Mutating a minibinder against a Flavobacteriaceae IPExxxVDY family protein

The binder covered a surface of the target, an IPExxxVDY family protein from Flavobacteriaceae, made of tyrosine-bearing strands, a lysine-rich loop and part of a helix. All structures and binding effects described here, however plausible, were predicted rather than measured.

Target sequence: MQAHKMLLDEVEEVDFKLIAIYANLEPYKMAFLLNRFLNLKLMRSRFDVDFNHKDVQAMYALFTYKDLANYRDYYLVSNKFKGKARKILNAGSLFLEEEVRPLEVNLIPQYKKVDFFLKIEENIEDQQVHQLVNLIGRIPQVQAAYKIHVDQLKSKQNLIFE

Starting minibinder, 68 residues: SQEEKQKLVDEYYDELAELMEEASNEKLKEYADIANEFLVISESGKITEEQVEKLYEIVKKVKKEVKQ

Backbone model:
């Protein structure tokens, strides 16, 4: 049975593995630890992942590594953007007054507590994903890591990086 | 059947992932370890009824802990 064609009318089929990472770290530190413990070469992408969320443009740090020897692509992306919402309090006044408050927006709203996603494309098997999850979970600064079922991910289009 | 068991394990895995959104930071490691065990079982291709029942009871326990 080939169900792929029935899904392509509405949602493009996405074939990648995804690891959720809970770690209260700056993005470059997370990438450094992944490089050290997983033997990767993640490098900061020239451009952040950006999305417009109503009144704020959120930017999420992106690190990439193309592992040519194994035909595998790695993407580390932040799930949290911390910005500020500005509200004009006195429209029509001679003096401009503003309210500024913290705002946190997630790249993947379904997983608000997740700090980072590690996306892996191309030549990777489930057992290899299990190994990566175990290695990530052993990093002292990482609270937890686990694989996400991408098939049920509601915002998977937000993880398509070009 | 293995197909039915696979569906149940996948559903319990997804439910556990949702419960982690409600979990305390102190519990995240424990629940992630449980989720990783589900993953091994789900991808084994040889799921037993005993495993399905064990996973159900674990999810039920986690639900109670999250509500605490």
């Amino acid at each position: 049975m080939q169900a792929h064609k029935m899904l392509l009318d509405e949602v493009e089929e996405v074939d990648f593995k995804l690891i959720a990472i809970y770690a209260n770290l700056e993005p470059y530190k997370m990438a450094f630890l992944l490089n050290r413990f997983l033997n990767l070469k993640l490098m900061r992408s020239r451009f952040d992942v950006d999305f417009n969320h109503k009144d704020v443009q959120a930017m999420y740090a992106l690190f990439t590594y193309k592992d040519l020897a194994n035909y595998r692509d790695y993407y580390l992306v932040s799930n949290k953007f911390k910005g500020k919402a500005r509200k004009i309090l006195n429209a029509g006044s001679l003096f401009l007054e503003e309210e500024v408050r913290p705002l946190e927006v997630n790249l993947i709203p379904q997983y608000k507590k997740v700090d980072f996603f590690l996306k892996i494309e191309e030549n990777i098997e489930d057992q290899q994903v299990h190994q990566l999850v175990n290695l990530i979970g052993r990093i002292p600064q990482v609270q937890a890591a686990y694989k996400i079922h991408v098939d049920q991910l509601k915002s998977k289009q937000n993880l398509i990086f070009e | 059947s293995q197909e039915e068991k696979q569906k149940l394990v996948d559903e319990y895995y997804d439910e556990l992932a949702e419960l982690m959104e409600e979990a305390s930071n102190e519990k995240l490691k424990e629940y992630a370890d449980i989720a990783n065990e589900f993953l091994v079982i789900s991808e084994s291709g040889k799921i037993t009824e005993e495993q399905v029942e064990k996973l159900y009871e674990i999810v039920k326990k986690v639900k109670k802990e999250v509500k605490q």

The binder's first helix ran from target H149 across Y146 to the loop at Y111–K113, while its second helix met target Y22, A145, K147 and H130. Each variant was built from and compared with the incumbent, the best design so far, and its mutations were carried forward only if it became the new incumbent.

Variant 1. With E21I, the binder was predicted to bind the target much as before. Isoleucine kept this first-helix position against target Y111 but gave up the glutamate's hydrogen bonds to the backbone of target K112 and K113. Those bonds may have only just repaid the cost of partly burying a charge.

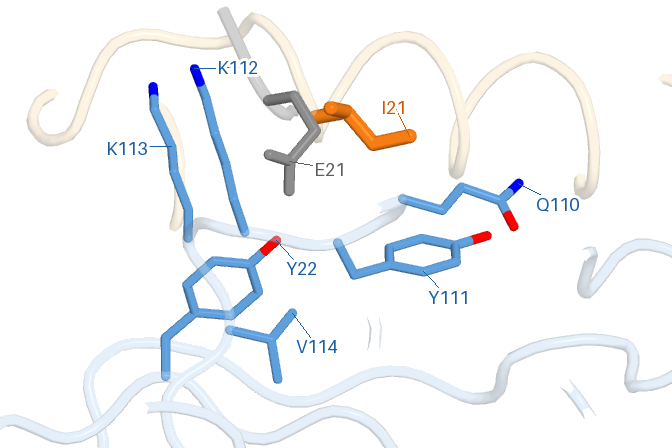
E21I near target Y111, K112 and K113, with the old side chain gray, the new one orange and target residues blue. Throughout, dashed lines are the polar contacts of just the one model drawn; a bond that most other predictions lack is treated as absent in the text.

Variant 2. Predicted binding after D10Y and A23R was far weaker. Binder D10 had rested on target H149, and the backbone of binder A23, in a loop, had hydrogen-bonded to target K113. The variant could not be placed reliably on the target. Arginine may have repelled the lysine, but either mutation could have been responsible.

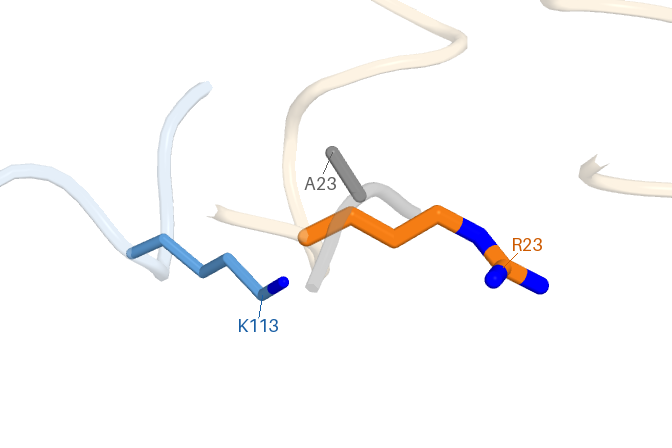
A23R beside target K113, overlaid on the earlier design's pose.

Variant 3. L28S appeared to impair modelled binding severely. The second-helix leucine had lain against target Y22, and with serine no dependable bound arrangement emerged. This single mutation suggested that the aromatic ring needed a sizeable nonpolar partner.

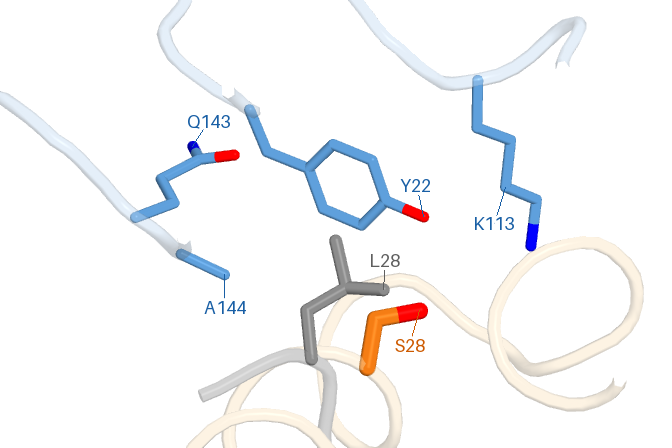
L28S near target Y22, K113 and Q143.

Variant 4. Against the incumbent, A35P with E43R was predicted to make a much poorer binder. Binder A35 had grazed target Y146, while binder E43 had formed a salt bridge with target K147 and a hydrogen bond with H130. The new contacts were uncertain. Proline could have distorted the second helix, and arginine could have repelled target K147.

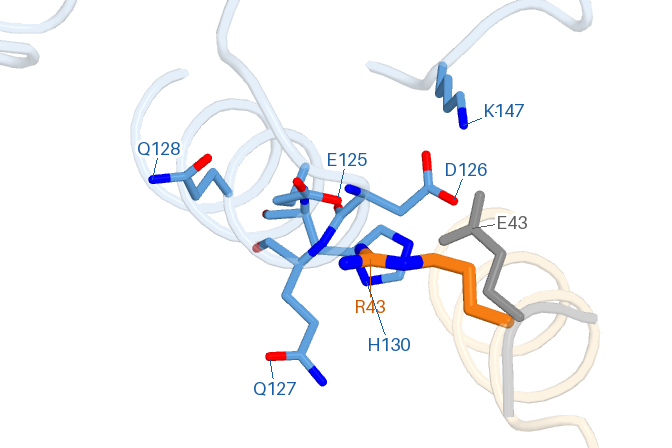
E43R near target D126, H130 and K147, overlaid on the earlier design's pose.

Variant 5. As a result of A23W, computed affinity decreased. Alanine had reached target K113 through its backbone, and the tryptophan variant had no well-defined placement. A bulky ring perhaps disturbed the loop geometry behind that hydrogen bond.

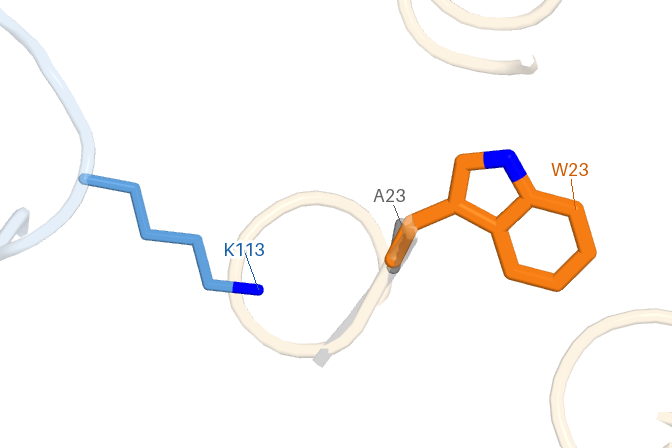
A23W beside target K113.

Variant 6. E21F with L28A was a heavy loser for predicted binding. Both the glutamate at the target's loop and the leucine on target Y22 were replaced, and the complex became uncertain. Shortening the leucine was a plausible cause, given L28S, although phenylalanine may have contributed.

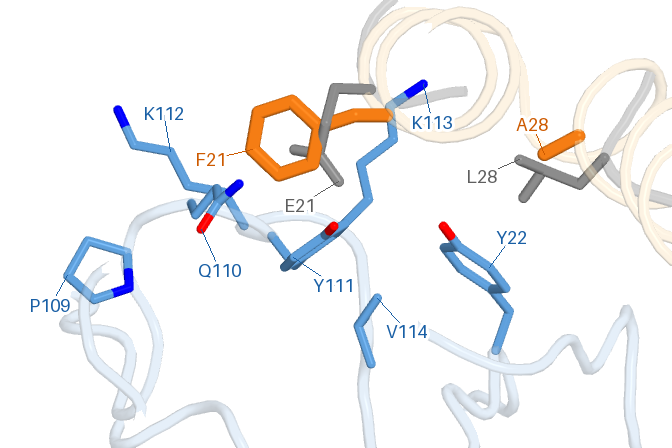
E21F and L28A near target Y22, Y111 and K113, overlaid on the earlier design's pose.

Variant 7. With M20K and K29E, the binder was expected to bind far less avidly. Binder M20, in the first helix, had covered target Y22 and Y146, whereas binder K29, in the second, only brushed target G137, Q143 and A144. No trustworthy new contacts emerged. Burying a charge between the tyrosines may have been costly, but its effect was not isolated.

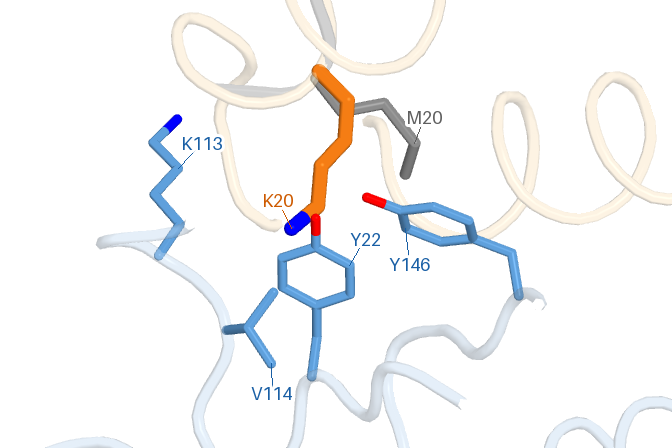
M20K near target Y22 and Y146, overlaid on the earlier design's pose.

Variant 8. Modelled binding after E22K and K29E was weaker. Binder E22 had skimmed target K113, so a lysine there might have been repelled, though the variant's placement was unclear. The loss was smaller than in variant 7, which shared K29E, suggesting that M20K did more harm than E22K.

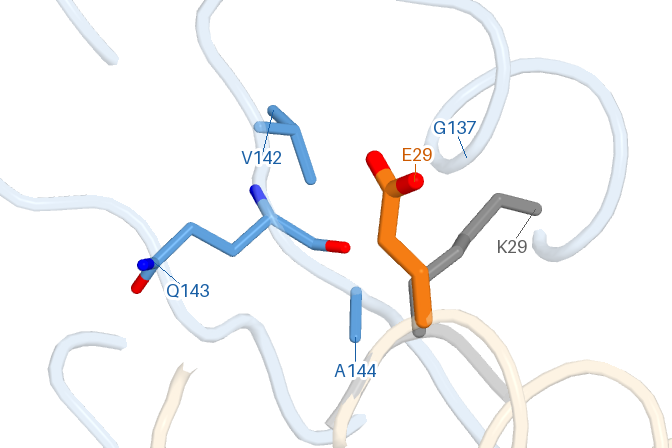
K29E near target G137, Q143 and A144, overlaid on the earlier design's pose.

Variant 9. N25T appeared to have essentially no effect on predicted binding. Early in the second helix, asparagine and threonine alike made only glancing contact with target Q143. The backbone of binder E21 gained a hydrogen bond to target K113, without evident benefit.

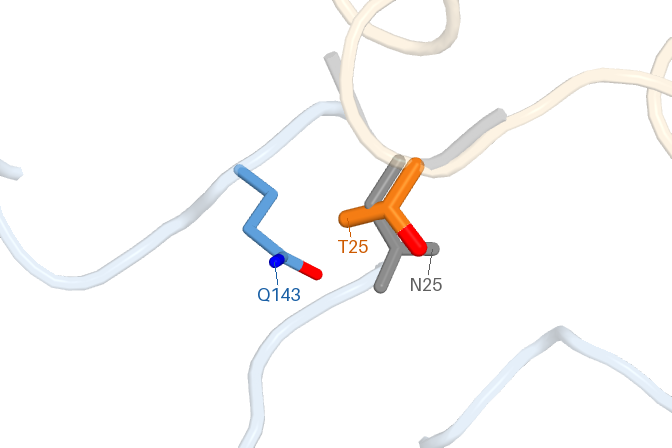
N25T beside target Q143.

Variant 10. Against the incumbent, A32P was predicted to leave a far poorer binder. Alanine had lightly touched target A144 and A145, and the proline variant lacked a convincing bound position. Because proline cannot donate a backbone hydrogen bond, it probably disrupted the second helix.

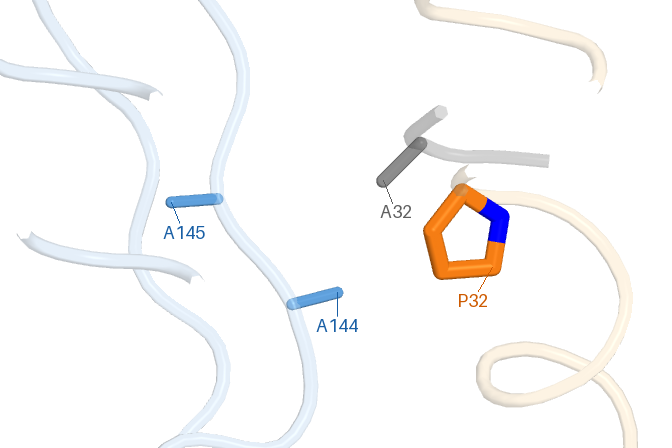
A32P near target A144 and A145, overlaid on the earlier design's pose.

Variant 11. As a result of A17G and E21R, predicted affinity decreased. Binder A17 had sat against target Y146, and binder E21 had bonded to the target's loop; what replaced those contacts was unresolved. Glycine may have loosened the first helix, and arginine may have suited the lysine-rich loop poorly.

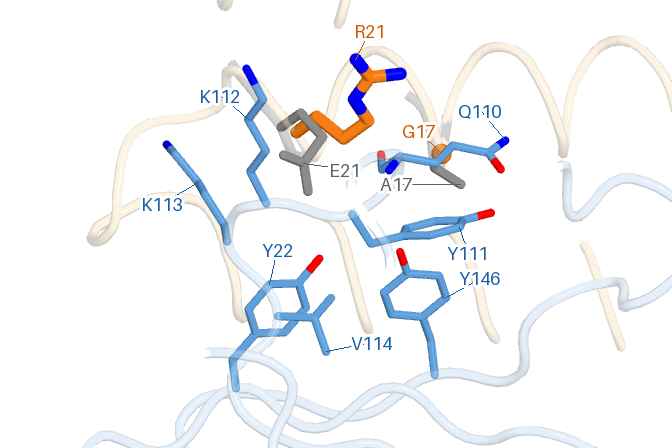
A17G and E21R near target Y111, K112, K113 and Y146.

Variant 12. E21Q with Q51D was a big winner for predicted binding, and the variant became the incumbent. Glutamine kept the hydrogen bonds to the target's loop backbone, added others to target Y22 and Y146, and packed against K112 as well as Y111. Binder A17 shifted from target Y146 to Y111, and binder L39 left target H130. An amide can both donate and accept hydrogen bonds, which plausibly explained the gain. Position 51, in the binder's third helix, had no persistent target contact before or after, but its contribution was not tested separately.

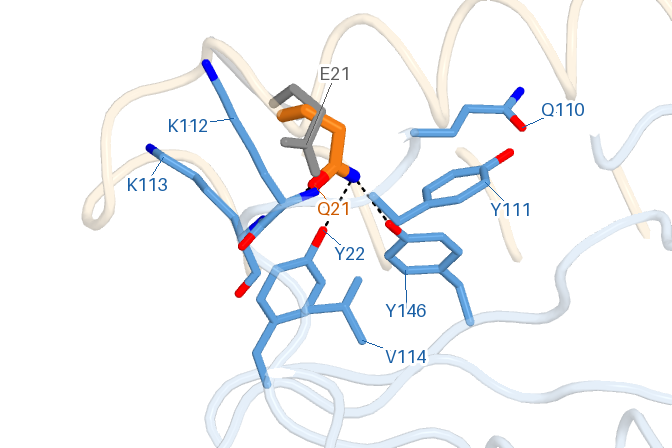
E21Q among target Y22, Y111, K112, K113 and Y146.

Variant 13. With Q21G, the binder was predicted to bind much less avidly. Glycine removed the side chain linking the target's loop to its strand tyrosines, and no reliable complex remained. Binder D51 was still present, so it evidently could not sustain the gain with glycine at position 21.

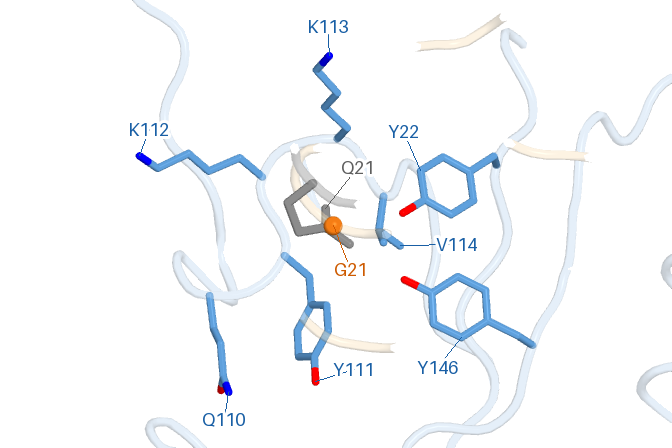
Q21G among target Y22, Y111, K112, K113 and Y146.

Variant 14. Computed binding after L39D was far stronger, and the mutation was kept. Leucine in the second helix had merely leaned on target K147, whereas aspartate formed a salt bridge with it. Charge pairing seemingly suited this lysine better than nonpolar contact, even though binder A17 lost its packing against target Y111.

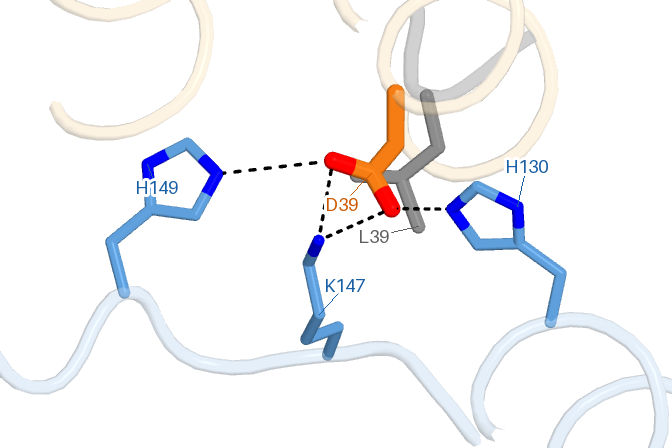
L39D near target H130, K147 and H149.

Variant 15. E22Y appeared to improve modelled binding and was carried forward. At the end of the first helix, glutamate had scarcely reached target K113; tyrosine instead lay against target K112, probably using the lysine's hydrocarbon stem. Binder N25 also gained a hydrogen bond to target K113.

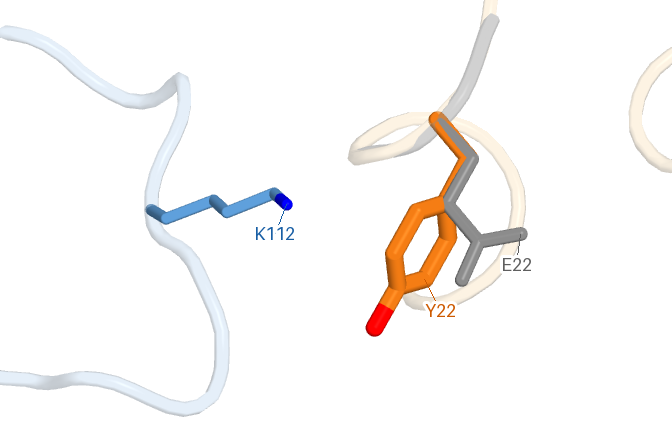
E22Y beside target K112.

Variant 16. Against the incumbent, N36E was predicted to give a poorer binder. The second-helix asparagine had hydrogen-bonded to the backbone of target A145 and touched Y146. Glutamate instead bonded to target H130 and packed against it and V133. Binder E43 also gained contact with target H130, while binder Y22 lost target K112. The new helix contacts apparently did not compensate for those surrendered.

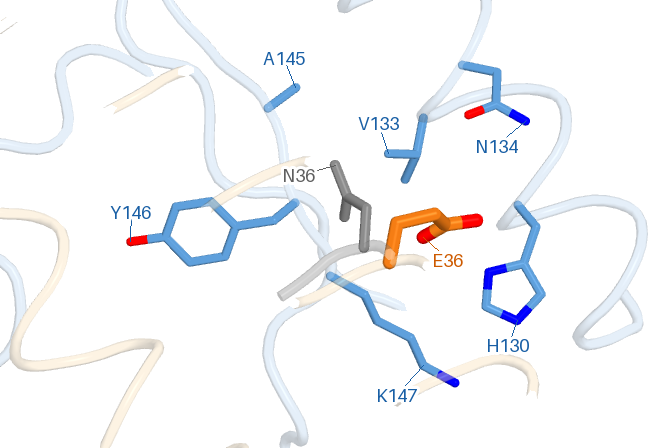
N36E near target H130, V133, A145 and Y146.

Variant 17. After K67A, predicted affinity held, and the incumbent stayed. Neither side chain at this third-helix position engaged the target consistently. Binder E43 picked up packing against target H130, to little apparent effect.

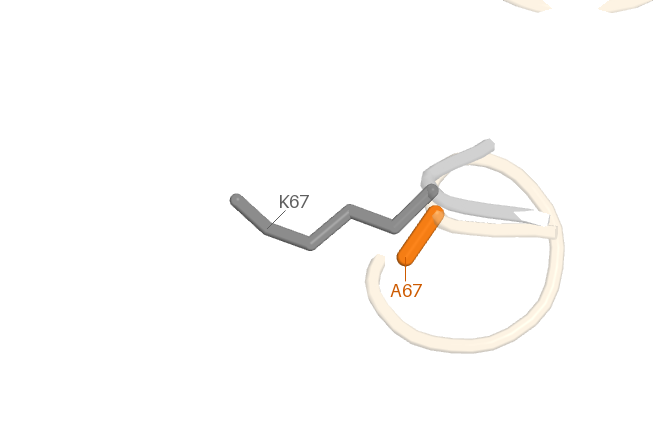
K67A, with no target residue close enough to draw.

Variant 18. D33N was a loser for predicted binding. Neither aspartate nor asparagine made lasting contact with the target from this second-helix position, so the contacts did not explain the result.

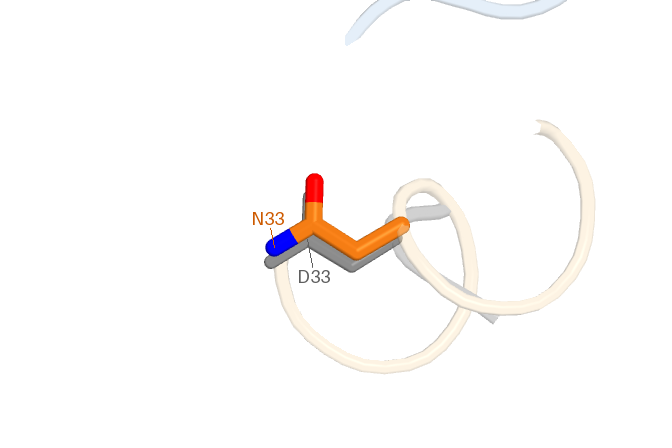
D33N, with no target residue close enough to draw.

Variant 19. With K29D, the binder was expected to bind less avidly. Both side chains only grazed target Q143 and A144, leaving the cause unclear. Both variants containing K29E had also fared poorly, consistent with an acidic residue being unfavorable here.

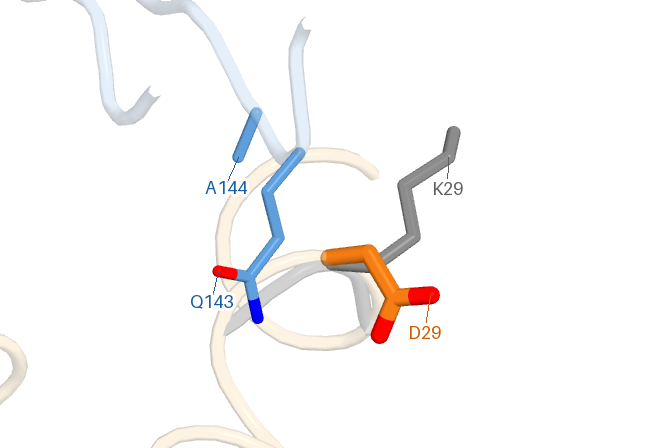
K29D near target Q143 and A144.

The best design overall was variant 15, which carried E21Q, E22Y, L39D and Q51D. It was predicted to bind far better than the starting design, through a confidently modelled interface.

Final sequence: SQEEKQKLVDEYYDELAELMQYASNEKLKEYADIANEFDVISESGKITEEDVEKLYEIVKKVKKEVKQ

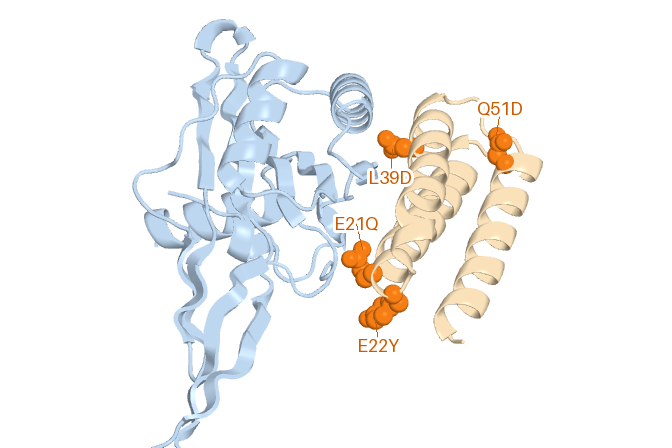
The whole final complex, with the target pale blue, the binder pale orange and side chains that differ from the start as orange spheres.

Taken together, the predictions favored nonpolar cover for the target's strand tyrosines, with binder M20 on target Y146 and binder L28 on target Y22. Around these they favored two amides: binder Q21, bridging those tyrosines and the loop backbone, and binder N36, bonded to the backbone of target A145. The target's lysines took different partners, an aromatic ring at binder position 22 for K112 and an acid at binder position 39, alongside E43, for K147. Binder D10, Y13 and D14 covered target H149, although none was tested alone.

The predictions disfavored shrinking binder L28, glycine at position 21, bulky residues at 23, acids at 29 or 36, asparagine at 33 and proline within the second helix. Variants that added positive charge at the interface also fared poorly, though always with a second mutation present.